The target is an ArsR family transcriptional regulator from Thermococcus peptonophilus.

Target sequence: MCNERQCKPPENAPPKWLRLRNFVRALRFQTRWLIIECIGEDSRSTNEIYDCLTKKGEQLTKSGLYYHLSELKNAGIIEVAGYIEDGAGAPEKLWKLKTKKIVINLVGEE

Starting nanobody, numbered sequentially: DVQLVESGGGLVQPGGSLRLSCAASGDISSINRMGWYRQAPGKQRELVATIYKDGRRAYADSVKGRFTISRDNAKNTVYLQMNSLRPEDTAVYYCNAPALSYDAPYVDYWGQGTLVTVSS

The predicted pose of the binder on its target:
């Protein structure tokens, strides 16, 4: 009945493999690692991240940056720390790392 | 190099007010914004507020409506007026200024920190 191509993960499979898959999908692009480096341990606006990437030699559009930021946010790697207000147009986001490390215990809790 | 010196921390009762100051000196031409972070024991440092040279401001949601950041450009000083203080505002408050380096993306400058304790 079950072979490797047709086996589904058990319904009670540990959440760990799903969390790992989601992090791998989010972090497999070098650009996203550079974004994490640009943010560091503090908060950076979208424009500050863009400037940082440009100085690192990335050739990225603003819309491309928004896409990468959205993917990192959806994966739980970054979050919005605040909004820059009192300027023209829509408020710009300040981004921060949601976590500094990812820990996945292969056995045991979590 | 840039030097940031905080002042104004102290002990205050819940519901009280404090005003923090941060004076910047040195090579400040590369600083576009200055602000405040805080760190409680065992927690990550978090943004409190930041203000740009052009007057734009950002606040953490936890302090909106209670804290006000302002700037005196002539003195290169930013202020944080903290009203309606709560025990959860207890932390070391750090002045911060990210500066664009020619050879690196951003280099953050930090003050030494000033302790704010909100306790009855």
């Amino acid at each position: 009945m079950c072979n490797e191509r047709q086996c589904k993960p058990p319904e009670n499979a540990p959440p760990k493999w799903l969390r790992l898959r989601n992090f791998v999908r989010a972090l497999r692009f070098q650009t996203r690692w550079l974004i994490i480096e640009c943010i560091g341990e503090d908060s950076r606006s979208t424009n500050e991240i863009y400037d940082c990437l440009t100085k690192k030699g990335e050739q990225l559009t603003k819309s491309g940056l928004y896409y990468h930021l959205s993917e990192l946010k959806n994966a739980g790697i970054i979050e919005v720390a605040g909004y820059i207000e009192d300027g023209a147009g829509a408020p710009e986001k300040l981004w921060k790392l949601k976590t500094k490390k990812i820990v996945i215990n292969l056995v045991g809790e979590e | 190099d840039v030097q940031l010196v905080e002042s104004g921390g102290g002990l205050v009762q819940p519901g009280g007010s404090l005003r923090l100051s941060c004076a910047a000196s040195g090579d400040i031409s590369s600083i576009n914004r200055m602000g405040w972070y805080r760190q409680a024991p065992g927690k990550q440092r978090e943004l409190v507020a930041t203000i740009y040279k052009d007057g734009r401001r950002a606040y953490a949601d936890s302090v909106k409506g209670r804290f006000t950041i302002s700037r005196d450009n002539a003195k290169n000083t930013v202020y944080l007026q903290m009203n309606s203080l709560r025990p959860e505002d207890t932390a070391v408050y750090y002045c911060n200024a990210p500066a664009l380096s020619y050879d690196a993306p951003y280099v953050d400058y930090w003050g030494q920190g000033t302790l704010v304790t909100v306790s009855s």

All structures and binding outcomes here are computed predictions, not laboratory measurements.

## Mutant 1

What does R33S+A58G+S101T, spanning all three binder CDRs, do?

Predicted affinity decreases sharply, and the starting design remains the current lead. R33 had formed a salt bridge with target E48 and a hydrogen bond to the target S43 backbone, despite lying near the target's positive R44. A58 rested against target I84, and S101 grazed target K55. The mutant has no reliable pose, and no single change can be blamed.

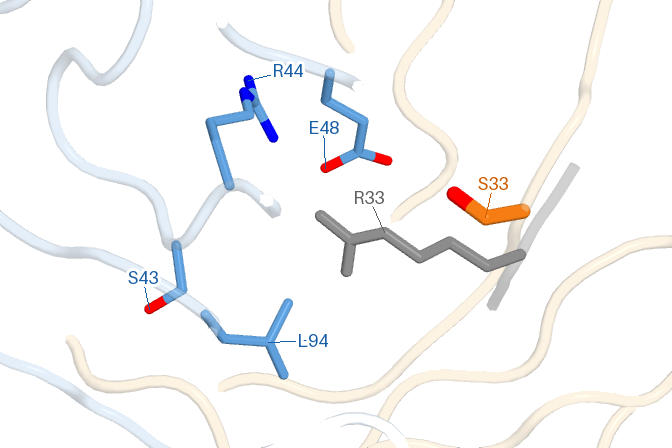
R33S near target S43, R44 and E48, with the old side chain gray, the new one orange and target residues blue. Only one of the repeated predictions is pictured each time, with dashes for its possible hydrogen bonds; some don't hold up in repeat predictions, and the text doesn't count them.

## Mutant 2

What about A58G alone, in CDR2?

It is predicted to be advantageous and becomes the current lead. Glycine gives up alanine's packing against target I84, only brushing target Y83, I84 and L94. However, binder Y59 gains a backbone hydrogen bond with target Y83 and contact with target E85. Removing the methyl group probably lets CDR2 lie closer along this target strand.

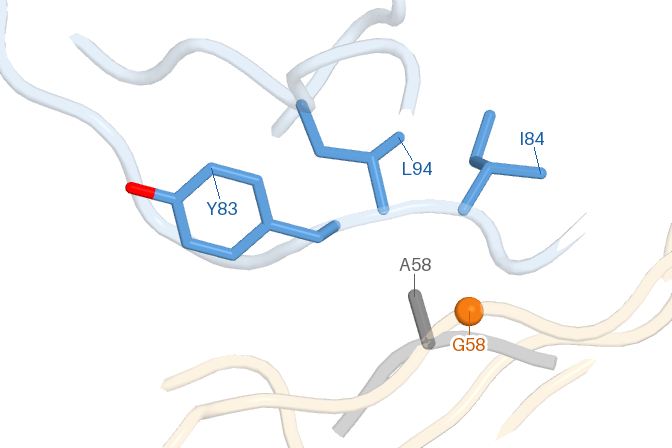
A58G beside target Y83, I84 and L94.

## Mutant 3

How does Y52V, also in CDR2, fare?

Predicted affinity decreases. Tyrosine hydrogen-bonded to target E48 and lay against both E48 and target I84. Valine, short and without a hydroxyl, keeps only I84. Binder Y37 also loses its hold on target D42 and S43, suggesting that the effect spreads.

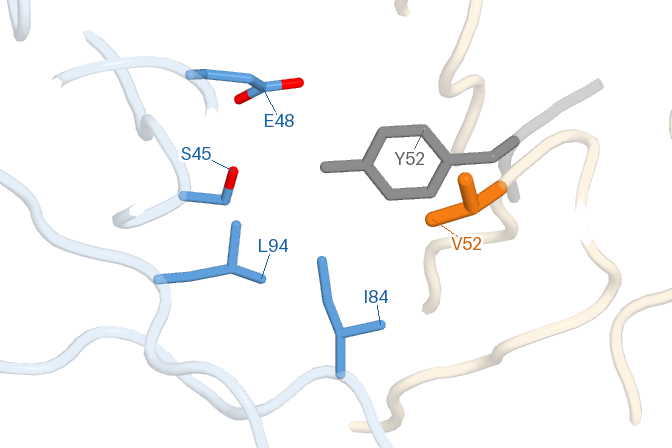
Y52V with target S45, E48, I84 and L94.

## Mutant 4

What follows from R57H in CDR2?

The change is predicted to be severely damaging. Histidine retains arginine's backbone hydrogen bond with target E85, but binder Y59 loses contact with E85, and binder D61 with target Y83. Arginine's positive charge may suit this acidic stretch, though the contacts do not fully explain so large a loss.

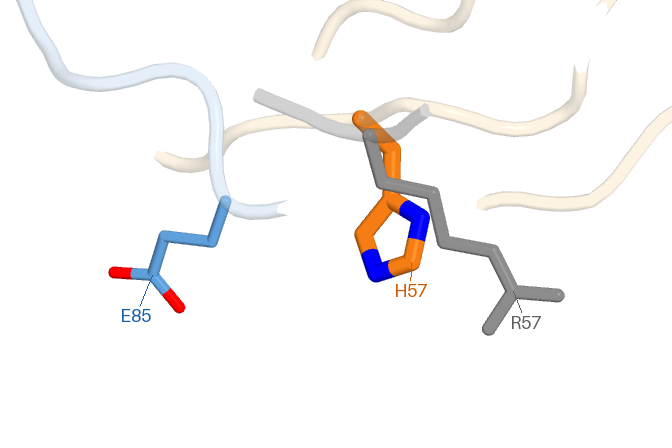
R57H next to target E85.

## Mutant 5

What happens with R33K+Y52Q+G58K, across CDR1 and CDR2?

Predicted affinity decreases steeply, and no dependable pose emerges. Lysine keeps the charge at 33 but lacks arginine's branched hydrogen-bonding group. The mutant also removes the tyrosine that met target E48 and puts a long chain beside the target strand, so the causes cannot be separated.

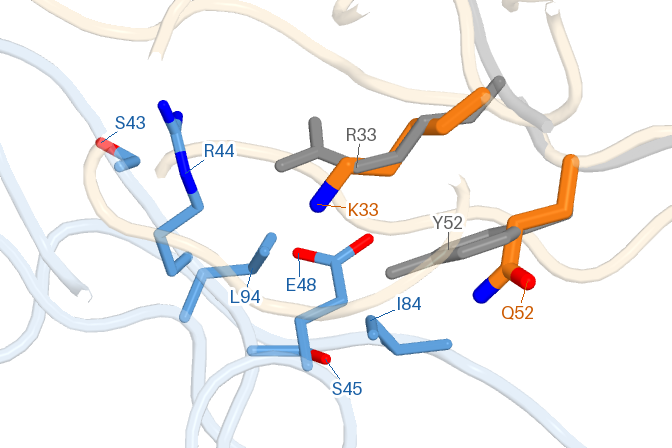
R33K+Y52Q laid onto the earlier pose, near target S43, R44, E48 and I84.

## Mutant 6

How does CDR2 respond to T50Q+Y52L+G58K?

This combination is predicted to be highly damaging, leaving the pose uncertain. T50 only skimmed target L94. Leucine cannot supply Y52's hydrogen bond to target E48, and lysine may crowd the strand, but neither explanation is isolated.

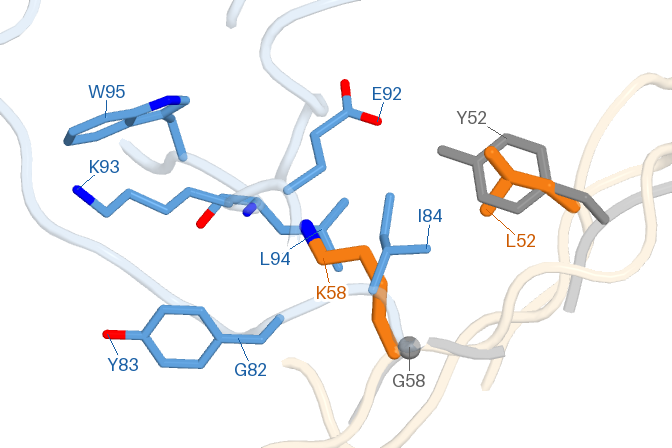
Y52L+G58K laid onto the earlier pose, near target Y83, I84, E92 and L94.

## Mutant 7

What is the effect of R57T+G58L+Y59I, three consecutive CDR2 changes?

There is a large decrease in predicted affinity, with no trustworthy pose. In the current lead, this segment pairs its backbone with target Y83 and E85. Three branched side chains might disturb that fit.

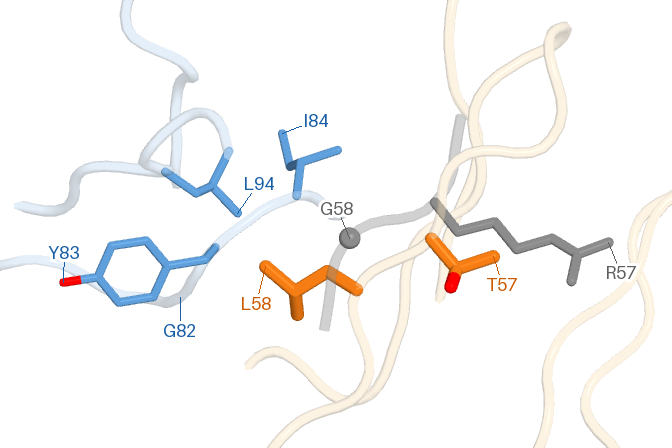
R57T+G58L beside target G82, Y83, I84 and L94.

## Mutant 8

What does D108G do in CDR3?

It is predicted to be tolerated, with no real gain, so the current lead stays. Aspartate formed a salt bridge with target R44 but also sat near the negative target D42. Glycine makes no lasting contact, and the lost attraction and repulsion may roughly cancel.

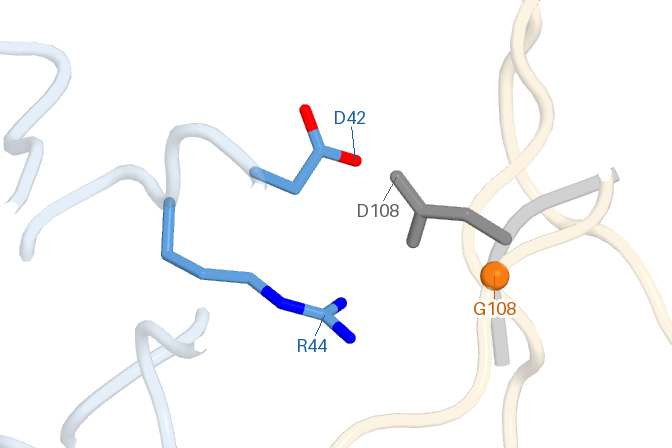
D108G near target D42 and R44.

## Mutant 9

Where does Y52H leave the binder?

Predicted affinity decreases greatly. Like valine, histidine keeps target I84 but loses target E48, and binder Y37 again leaves target D42. A polar ring is apparently insufficient without tyrosine's reach. The contacts do not show why histidine fares worse than valine.

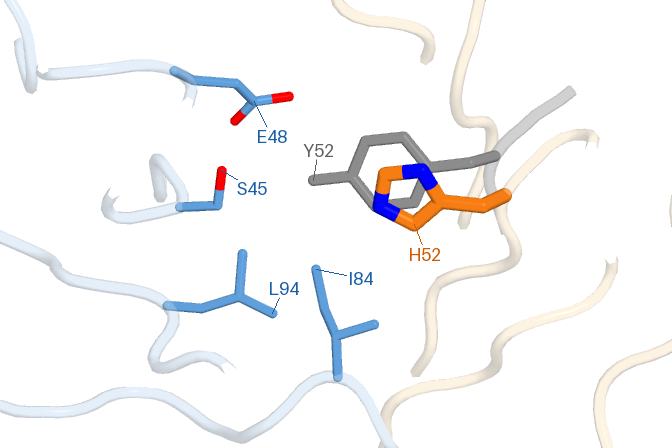
Y52H with target S45, E48, I84 and L94.

## Mutant 10

What comes of G58N?

Asparagine is predicted to be very damaging, and the binder cannot be placed reliably. Where glycine lay lightly against target Y83, I84 and L94, an amide may be hard to accommodate.

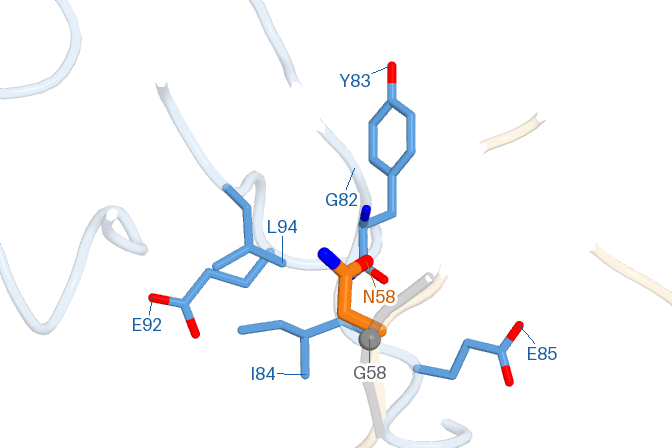
G58N laid onto the earlier pose, near target Y83, I84, E85 and L94.

## Mutant 11

How does R33W+G58I+P105L, one change per CDR, perform?

Predicted affinity decreases heavily, and the pose is unresolved. Tryptophan cannot form R33's salt bridge with target E48, while isoleucine adds bulk beside the target strand. P105 has no persistent contact in the current lead. Their individual effects are unknown.

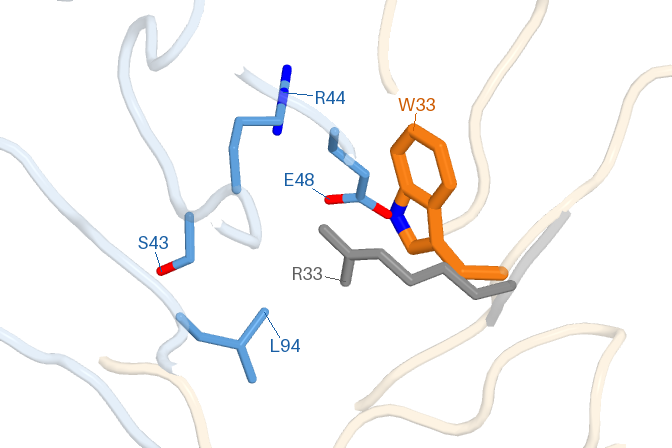
R33W laid onto the earlier pose, near target S43, R44 and E48.

## Mutant 12

What about G58S?

Serine is predicted to be strongly damaging, again without a credible pose. Even a small polar group seems to fit poorly where glycine meets target Y83, I84 and L94.

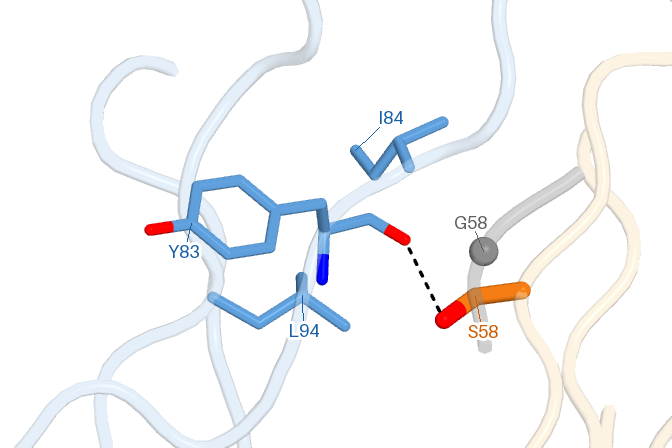
G58S beside target Y83, I84 and L94.

## Mutant 13

What does R33L do in CDR1?

Predicted affinity decreases drastically, and no reliable pose remains. Leucine's side chain can neither pair with target E48 nor hydrogen-bond to the target S43 backbone. Made alone, this change points to arginine as an anchor.

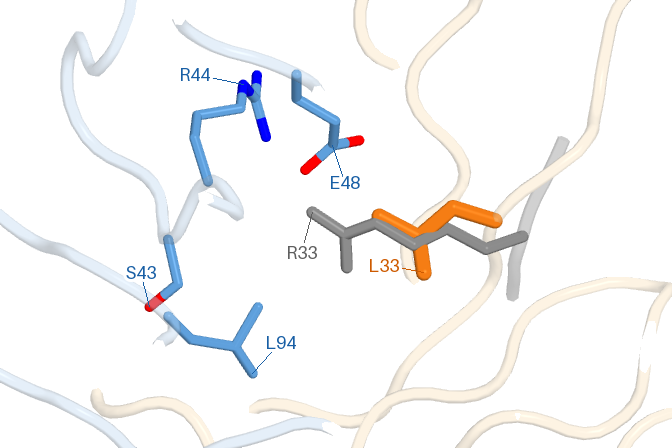
R33L near target S43, R44 and E48.

## Mutant 14

How does G58Y compare with the current lead?

It is predicted to be damaging, though less so than serine or asparagine. The ring lies against target G82, Y83, I84 and L94, but the binder shifts. Binder Y59 loses its backbone bond with target Y83, and binder L47 leaves target A81. A new backbone bond between binder D54 and target A88 apparently does not compensate.

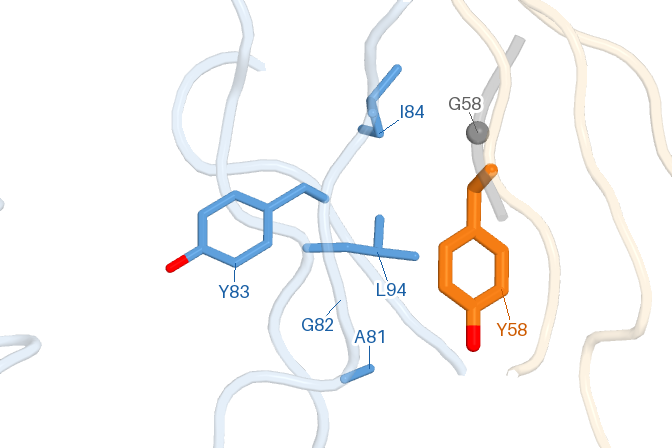
G58Y with target A81, G82, Y83, I84 and L94.

## Mutant 15

And G58F?

Predicted affinity decreases here too. Phenylalanine contacts target G82, Y83 and L94, but the pose moves and the same Y59 and L47 contacts disappear. Both rings probably recover some packing at the cost of the close backbone fit that glycine allows.

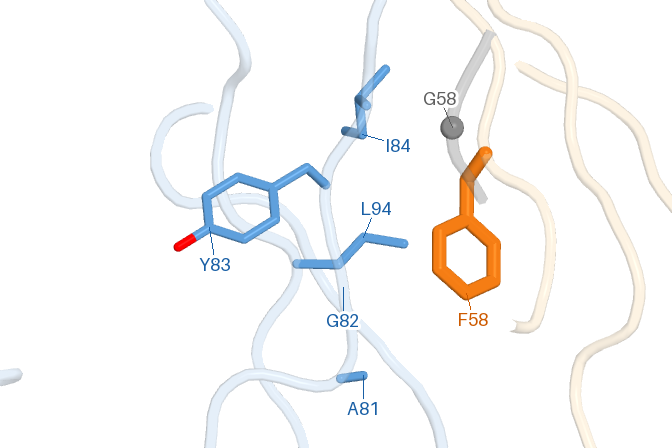
G58F with target A81, G82, Y83, I84 and L94.

## Mutant 16

What results from R33N?

The change is predicted to be severely damaging. Asparagine only grazes target E48, losing both the salt bridge and the hydrogen bond to target S43. Together with leucine's result, this suggests that the site needs arginine's length and charge, and that polarity alone is not enough.

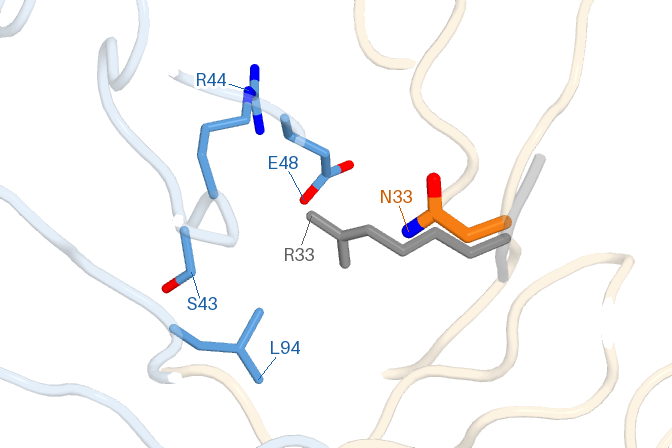
R33N near target S43, R44 and E48.

## Mutant 17

What does Y102D+A104G+P105I do in CDR3?

Predicted affinity increases, and this mutant becomes the current lead. None of the three old residues held a steady contact. Now D102 forms a salt bridge with target K55 and the G104 backbone hydrogen-bonds to target K56, while I105 makes no lasting contact. Binder L100 gains packing against target D51 and C52, and binder Y106 hydrogen-bonds to the target E48 backbone. An acidic, more flexible loop plausibly suits this lysine-bearing end of the helix, but no change can be credited alone.

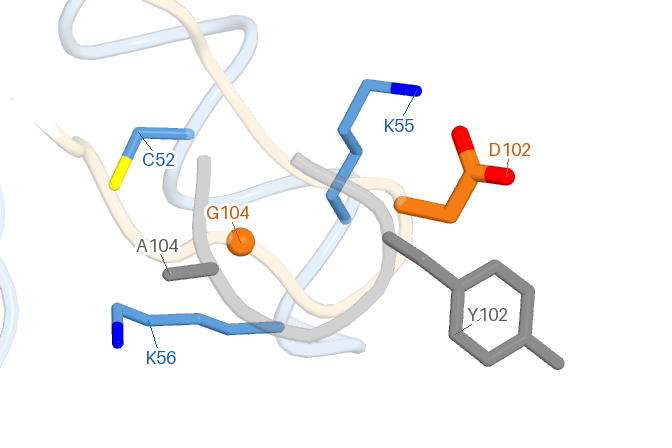
Y102D+A104G near target C52, K55 and K56, with the old binder laid onto the new pose.

## What this target wants

The best design carries A58G+Y102D+A104G+P105I, and its predicted affinity is far above that of the start.

Final sequence: DVQLVESGGGLVQPGGSLRLSCAASGDISSINRMGWYRQAPGKQRELVATIYKDGRRGYADSVKGRFTISRDNAKNTVYLQMNSLRPEDTAVYYCNAPALSDDGIYVDYWGQGTLVTVSS

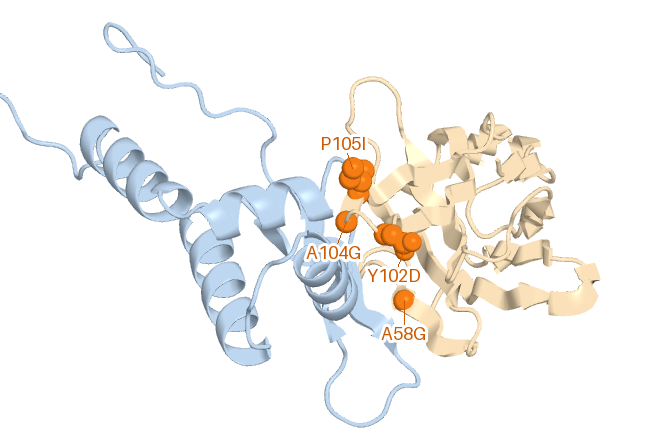
The final complex, with the target pale blue, the binder pale orange and side chains that differ from the start as orange spheres.

The predictions favor two long side chains converging on target E48: arginine at binder position 33, which also bonds to target S43, and tyrosine at 52, which also covers target I84. They favor arginine over histidine at 57, and glycine at 58, with the flanking backbone bonded to target Y83 and E85.

In CDR3, they favor D102, G104 and I105 as a set, with the loop engaging target K55 and K56 and binder L100 and Y106 lying along that helix. D108 appears dispensable. Framework residues Y37, R45 and W110 meet target D42, and L47 meets target A81 and L94, though none was varied.

The predictions argue against shortening or neutralizing R33, removing Y52's reach to target E48, or adding a side chain at 58, even one that makes more contacts of its own.